# Substitutions in a nanobody against a bacterial HPr domain-containing protein

The target was a bacterial HPr domain-containing protein.

Target sequence: MEIRQREMVIANRFGLHGRTSAILVETARKFEAEIKLVKDDMEADCKSILDVMSMACTKGTPVSIKASGPDAEEALAALAGLIAEGFGEQ

Starting nanobody, numbered sequentially along the chain: QLQLVESGGGLVQAGGSLRLSCTASGSYRVMGWFRQGPGKEREFVAVIAVADGSPYYVDSVKGRFTISRDNAKNTLYLQMNSLKSEDTAVYYCAAVSPRTIGNKYWGKGTRVTVSS

Structure prediction before any mutation:
Amino acid sequence: MEIRQREMVIANRFGLHGRTSAILVETARKFEAEIKLVKDDMEADCKSILDVMSMACTKGTPVSIKASGPDAEEALAALAGLIAEGFGEQ
Amino acid sequence: QLQLVESGGGLVQAGGSLRLSCTASGSYRVMGWFRQGPGKEREFVAVIAVADGSPYYVDSVKGRFTISRDNAKNTLYLQMNSLKSEDTAVYYCAAVSPRTIGNKYWGKGTRVTVSS
Repeated sequence: MEIRQREMVIANRFGLHGRTSAILVETARKFEAEIKLVKDDMEADCKSILDVMSMACTKGTPVSIKASGPDAEEALAALAGLIAEGFGEQ
Repeated sequence: QLQLVESGGGLVQAGGSLRLSCTASGSYRVMGWFRQGPGKEREFVAVIAVADGSPYYVDSVKGRFTISRDNAKNTLYLQMNSLKSEDTAVYYCAAVSPRTIGNKYWGKGTRVTVSS
């Protein structure tokens, strides 16, 4: 078992809502790895728009991304990049 | 036991309209509609955050479908206008429990057939 993990802070103005949640989910679904978004000991499947939106992550929310599977490192890099860029939002 | 019951499916001509309903027996953080067409994977259609009513749609239905919720009836709606043959699918209501993020609940589905 090999789990890759990265700690981050949500930086964009509106956090994870409809559009940004969809971008994260669409990106996550490109990978075979299982990918989890973690907030306050709760885990959301990054391939589920229902899960990601229900986390209600706002600007400043500390999160971590966990990935496991054959392309876990690539998946983690992609998801972490989206979060670091604020999904292209200010 | 929590239950989601869809209704409103049927046969409709292309260009027509249908309104789907999903009656819920409980409280949820997020609710949504998914669909599965013949020979296809189940796909996201629309979601709504219960707390603020903000919706999001898959691109292929933007401008044609409207998701909404009636708090008094604990009912989720999907208004489908300008229906196309590619909208033919079984439509599922889905929801996430307020207590556990990973627990998703699904209805049994309601069939929508769009004829040309």

All structures and binding outcomes here were computed rather than measured.

## 1. Val30→Ala + Lys104→Thr

The calculation was indifferent to Val30→Ala + Lys104→Thr, so the starting nanobody remained the parent sequence, the best design so far. In the binder's first binding loop (CDR1), Ala30 still touched target Ser54 but no longer reached target Met53, which binder Ala49 now contacted. In the third loop (CDR3), Thr104 gave up lysine's salt bridge to target Asp51. New packing between binder Val47 and target Leu50 may have helped offset these losses.

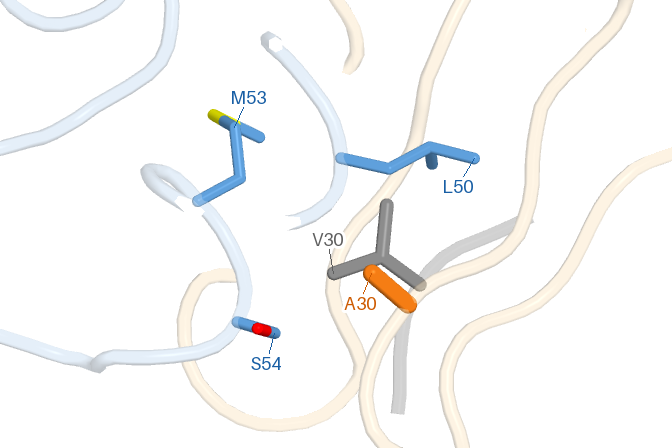
Val30→Ala beside target Leu50, Met53 and Ser54, with the old side chain gray, the new one orange and target residues blue. Each close-up shows one of several predicted models, with close polar atoms joined by dashes; the description keeps to bonds found in a majority of the models.

## 2. Arg29→Asn + Thr100→Asn

Arg29→Asn + Thr100→Asn was favored by the calculation and became the parent sequence. Like arginine, Asn29 in CDR1 lay against target Ser54 and hydrogen-bonded to its backbone, but the short amide also formed a further bond to that serine. Position 100 made no lasting contact before or after, so Asn29 seemed the likelier contributor, although neither substitution was tested alone.

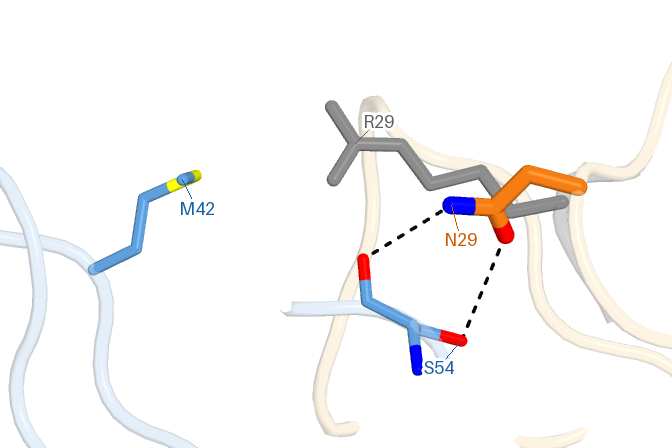
Arg29→Asn beside target Met42 and Ser54.

## 3. Val30→Ala + Ile101→Pro

The calculation disfavored Val30→Ala + Ile101→Pro. Val30 had covered target Leu50, Met53 and Ser54, whereas alanine reached only the serine. In CDR3, Ile101 had spanned target Met42, Ala44, Ser54 and Met55, and proline retained only Met42. The mutant probably buried less hydrophobic surface.

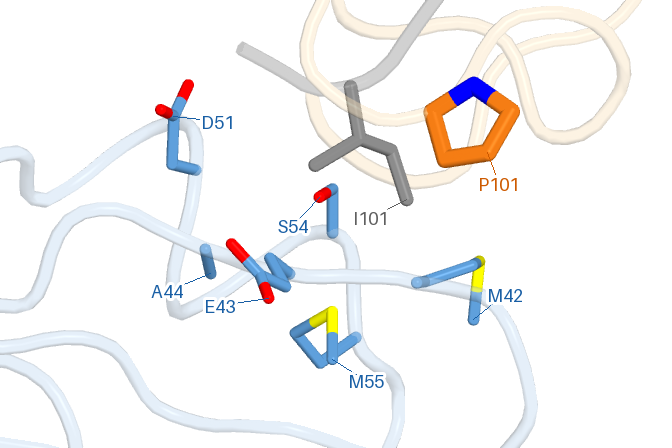
Ile101→Pro near target Met42, Ala44, Ser54 and Met55.

## 4. Asn29→Gln + Gly32→Trp

Asn29→Gln + Gly32→Trp was strongly disfavored. The mutant could not be placed reliably on the target, leaving its contacts unknown. Binder Gly32 had grazed target Leu50, so there may have been no room for tryptophan, though glutamine could also have disturbed the hydrogen bonds to target Ser54.

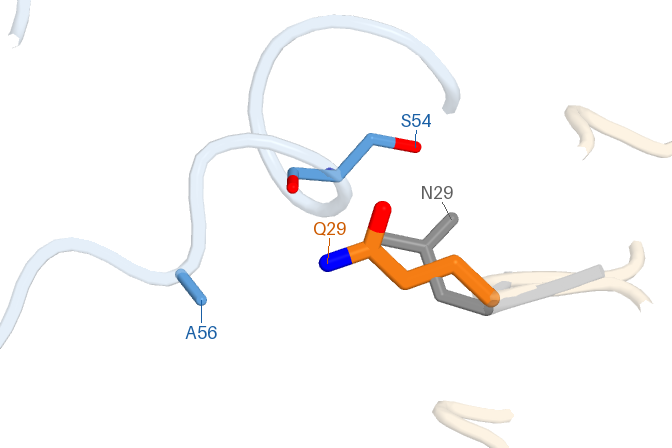
Asn29→Gln near target Ser54 and Ala56, with the mutant laid onto the parent's pose.

## 5. Asp52→Ser + Lys104→Thr

The calculation favored Asp52→Ser + Lys104→Thr, and both substitutions were carried forward. Position 52, in the second loop (CDR2), had no stable target contact in either form. Thr104 lost lysine's salt bridge to target Asp51 and only skimmed target Leu50, while binder Val47 settled against Leu50 and the backbone of binder Gly102 bonded to Asp51. The salt bridge was thus dispensable in the model, perhaps because another donor could serve the aspartate.

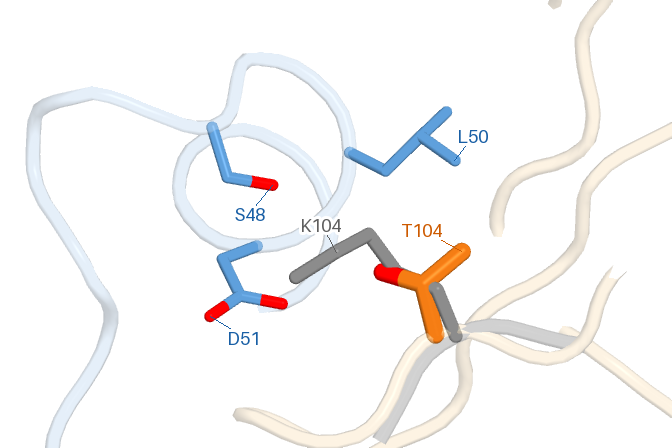
Lys104→Thr beside target Ser48, Leu50 and Asp51.

## 6. Ala49→Asn + Ile101→Pro

Ala49→Asn + Ile101→Pro was disfavored by a wide margin. At the start of CDR2, Asn49 merely brushed target Met53, as alanine had. Pro101 exchanged isoleucine's contacts with target Ala44, Asp51, Ser54 and Met55 for Met42. Binder Val47 also left target Leu50, and binder Gly102 lost its bond to Asp51. A new hydrogen bond from binder Thr104 to Asp51 apparently did not compensate.

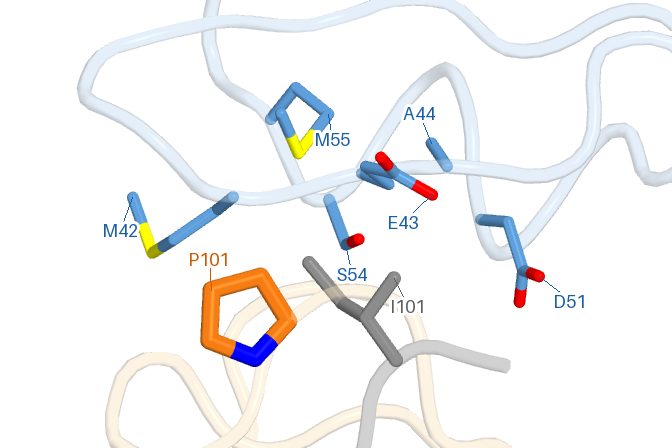
Ile101→Pro among target Met42, Ala44, Asp51, Ser54 and Met55.

## 7. Ile101→Pro + Thr104→His

The mutant carrying Ile101→Pro + Thr104→His was disfavored. His104 reached further than threonine, resting on target Leu50 and hydrogen-bonding to Asp51. However, Pro101 again touched only target Met42, and the contacts from binder Val47 to Leu50 and binder Gly102 to Asp51 disappeared, which may have outweighed the gain.

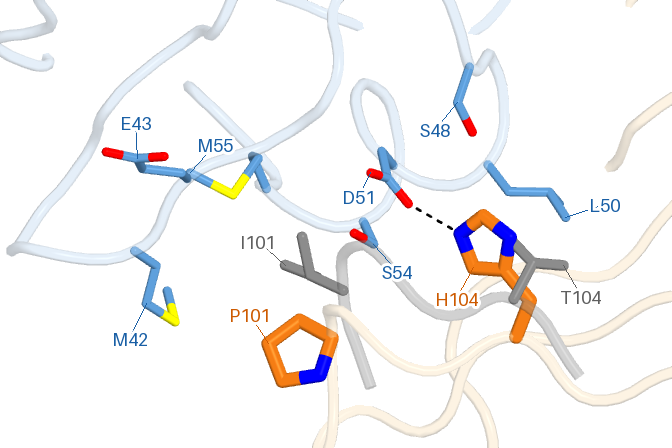
Ile101→Pro + Thr104→His near target Met42, Leu50, Asp51 and Ser54.

## 8. Ala49→Asn + Thr104→His

For Ala49→Asn + Thr104→His, the calculation favored the parent sequence. His104 hydrogen-bonded to target Ser48 and Asp51 and lay against Leu50, all residues that threonine had scarcely reached. Asn49 gained nothing, and binder Val47 lost its hold on Leu50. That loss, or a polar amide beside the target's hydrophobic Met53, may have cost more than the new bonds returned.

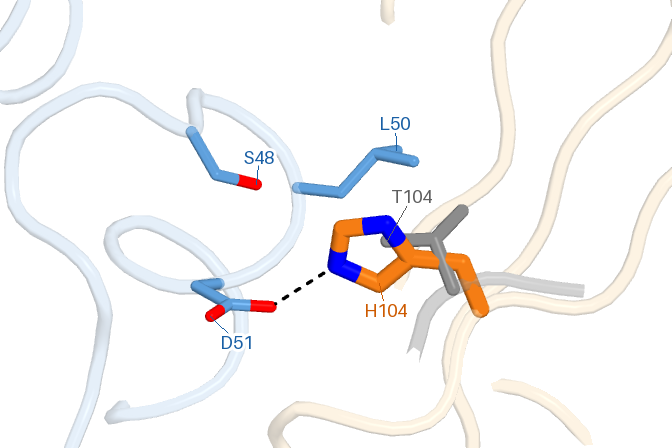
Thr104→His beside target Ser48, Leu50 and Asp51.

## 9. Val30→Ala + Ala49→Asn

Val30→Ala + Ala49→Asn was disfavored by the calculation. Shortening Val30 removed its packing against target Leu50 and Met53, while Asn49 remained at the fringe of Met53. Together the substitutions probably offered a poorer match to this nonpolar face of the target's helix.

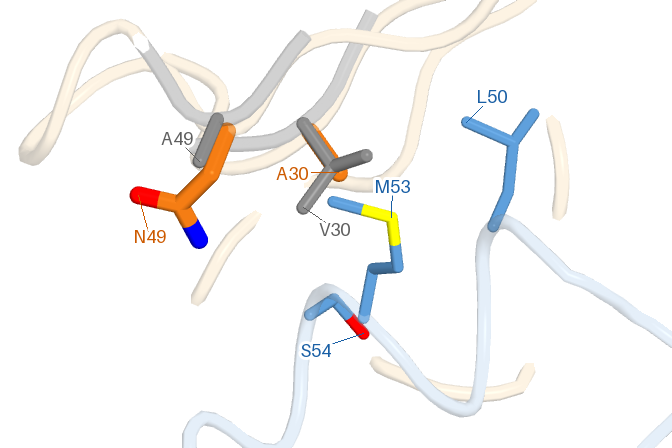
Val30→Ala + Ala49→Asn near target Leu50, Met53 and Ser54.

## 10. Val96→Ser + Thr104→His

The calculation disfavored Val96→Ser + Thr104→His. Near the base of CDR3, Ser96 kept valine's contact with target Leu50 but replaced its packing against Ser54 with a hydrogen bond. His104 again bonded to target Ser48 and Asp51, and binder Val47 again parted from Leu50. Polar groups must shed water to bond across an interface, so the exchange may have repaid little of the lost packing.

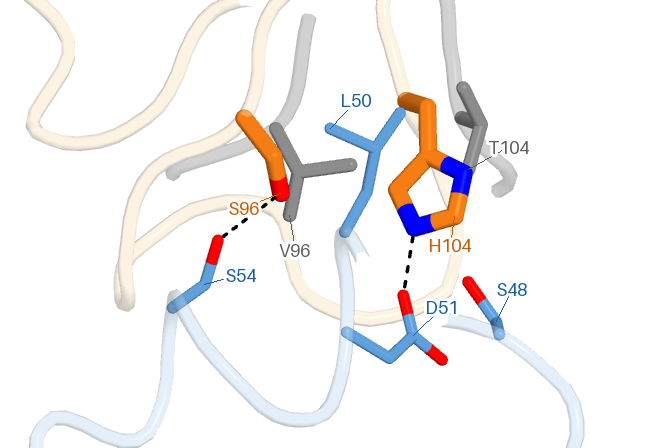
Val96→Ser + Thr104→His near target Ser48, Leu50, Asp51 and Ser54.

## 11. Met31→Ala + Ile101→Pro

Met31→Ala + Ile101→Pro was favored and became the parent sequence. Position 31, at the end of CDR1, only grazed target Leu50 before and after. Pro101 once more traded isoleucine's broad contacts for target Met42, but this time the binder's backbone gained hydrogen bonds from Gly102 to target Ser54 and from Thr104 to target Asp51. Binder Phe34 also met target Ile49. In exchange, Gly102 released Asp51, and binder Asn29 lost its packing and backbone bond with Ser54.

Proline had appeared only in disfavored mutants until then, so its effect seemed to depend on the accompanying substitution. The smaller Ala31 may have let a stiffened CDR3 settle differently.

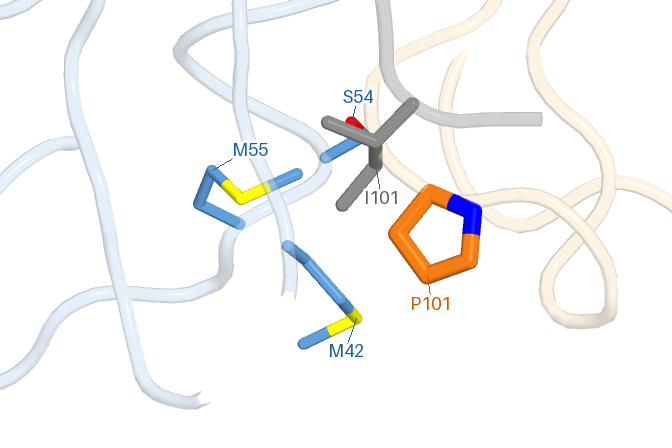
Ile101→Pro near target Met42, Ser54 and Met55, with the old binder laid onto the new pose.

## 12. Ala31→Leu + Tyr56→Phe

The calculation strongly disfavored Ala31→Leu + Tyr56→Phe. Just past CDR2, Phe56 preserved tyrosine's contacts with target Gly18, Arg19 and Ala22 and added Ile49, while Leu31 made no lasting contact. Binder Phe34 and Val47 both lost target Ile49, and binder Gly102 lost its bond to target Ser54, although binder Asn29 returned to that serine. Bulk at position 31 may have partly reversed the preceding rearrangement, but a cost from removing tyrosine's hydroxyl could not be excluded.

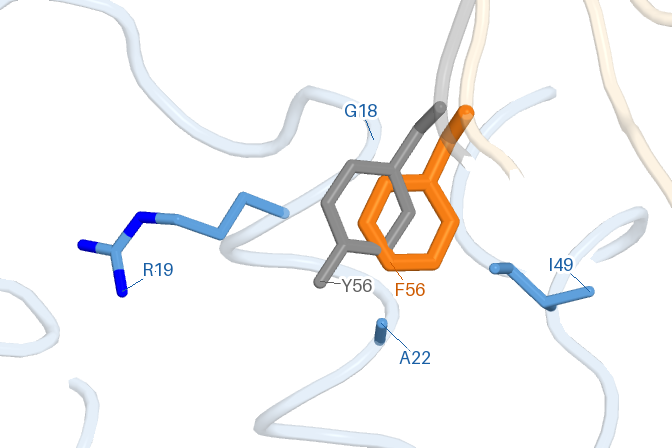
Tyr56→Phe beside target Gly18, Arg19, Ala22 and Ile49.

## 13. Asn103→Met + Thr104→Ile

Asn103→Met + Thr104→Ile was heavily disfavored. Met103 lost asparagine's faint contact with target Asp51. Ile104 leaned on target Leu50 but made neither the side-chain nor the backbone hydrogen bond that threonine had made to Asp51, and binder Gly102 released target Ser54. These nonpolar replacements probably left the target's carboxylate short of partners.

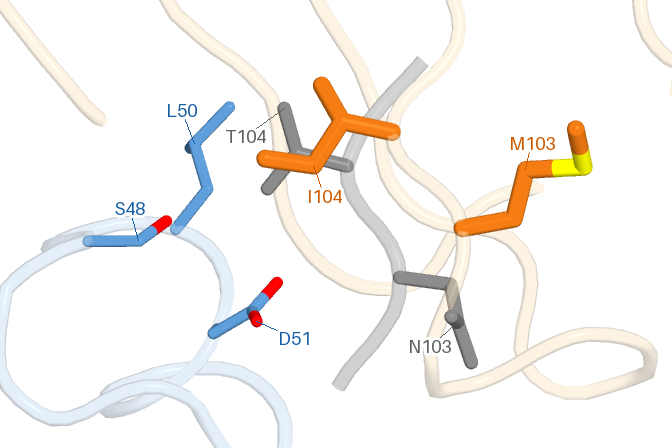
Asn103→Met + Thr104→Ile near target Ser48, Leu50 and Asp51.

## 14. Ala94→Leu + Thr104→Asn

Ala94→Leu + Thr104→Asn was sharply disfavored, and no dependable model of the complex emerged to explain why. Binder Ala94, just before CDR3, had sat at the edge of target Leu50, where leucine may have caused crowding. Asparagine might also have failed to reproduce threonine's bonds to target Asp51.

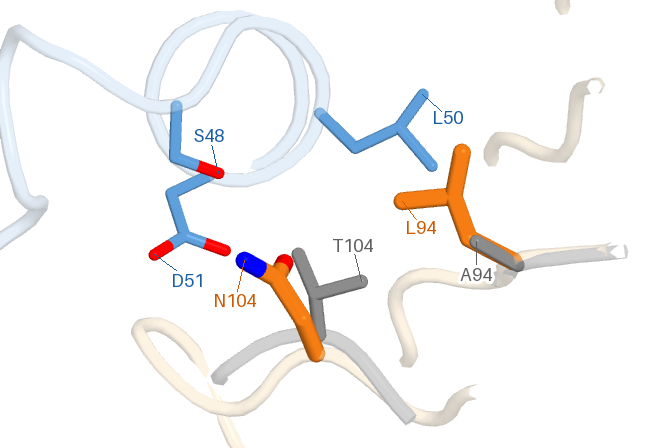
Ala94→Leu + Thr104→Asn near target Ser48, Leu50 and Asp51, with the mutant laid onto the parent's pose.

## 15. Tyr56→Ile + Thr104→Ile

The calculation disfavored Tyr56→Ile + Thr104→Ile by a large margin and left the binding arrangement uncertain. The mutant lacked both the ring that had rested on target Gly18, Arg19 and Ala22 and the hydroxyl that had bonded to target Asp51. Either loss could have mattered.

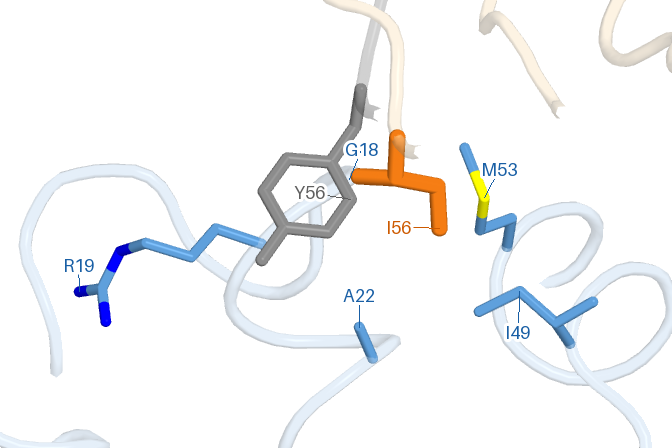
Tyr56→Ile near target Gly18, Arg19, Ala22, Ile49 and Met53.

## 16. Ala31→Ile + Gly32→His

Ala31→Ile + Gly32→His was strongly disfavored, with no trustworthy placement on the target. Both original residues were small and lay just within reach of target Leu50. As with tryptophan at position 32, crowding was a plausible but unconfirmed cause.

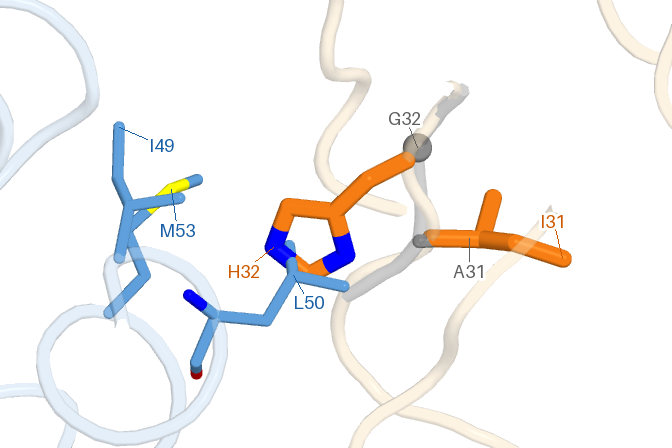
Ala31→Ile + Gly32→His near target Ile49, Leu50 and Met53, with the mutant laid onto the parent's pose.

## 17. Ala94→Asp + Pro101→Leu

The calculation disfavored Ala94→Asp + Pro101→Leu. Asp94 pressed against target Leu50, probably a poor setting for a charge. Leu101 contacted target Ala44 and Asp51, leaving Met42 to binder Pro98. Binder Asn29 regained target Ser54, but binder Val96 and Gly102 lost their contacts with it, and binder Val47 left target Ile49.

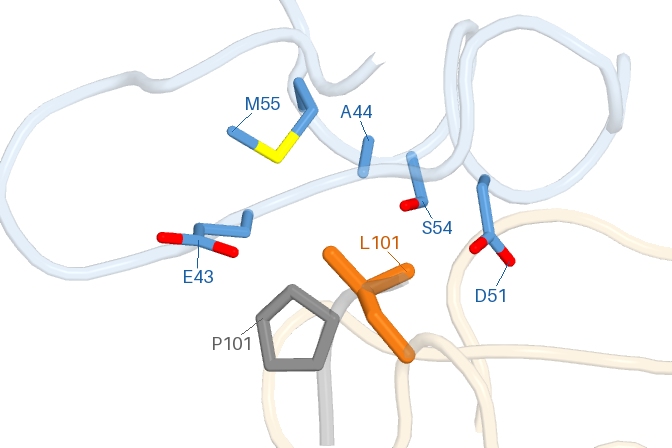
Pro101→Leu near target Ala44, Asp51, Ser54 and Met55, with the old binder laid onto the new pose.

## What the predictions favored

The best design was mutant 11, which carried Arg29→Asn + Met31→Ala + Asp52→Ser + Thr100→Asn + Ile101→Pro + Lys104→Thr. The calculation strongly favored it over the starting nanobody, with moderate confidence in its modelled interface.

Final sequence: QLQLVESGGGLVQAGGSLRLSCTASGSYNVAGWFRQGPGKEREFVAVIAVASGSPYYVDSVKGRFTISRDNAKNTLYLQMNSLKSEDTAVYYCAAVSPRNPGNTYWGKGTRVTVSS

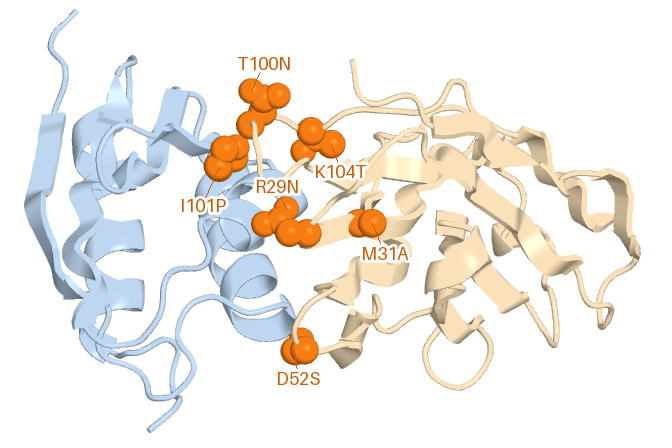
The final complex, with the target pale blue, the binder pale orange and side chains that differ from the start as orange spheres.

The predictions favored nonpolar cover for the target's helical Ile49, Leu50 and Met53, supplied by binder Val30, Phe34, Phe44, Val47 and Val96. Alongside this patch, the binder's aromatic Tyr56 rested on target Gly18, Arg19 and Ala22, and its acidic Glu41 paired with target Arg29. In CDR3, they favored a small hydrogen-bonding residue, Thr104, at target Asp51, and the Gly102 backbone at target Ser54. Binder Pro101, against target Met42, was favored only together with Ala31.

The predictions argued against bulk at binder positions 31, 32 and 94, charge at 94, asparagine at 49, isoleucine or histidine at 104, and giving up nonpolar packing at 30 or 96. Since substitutions always came in pairs, each of these preferences remained an inference.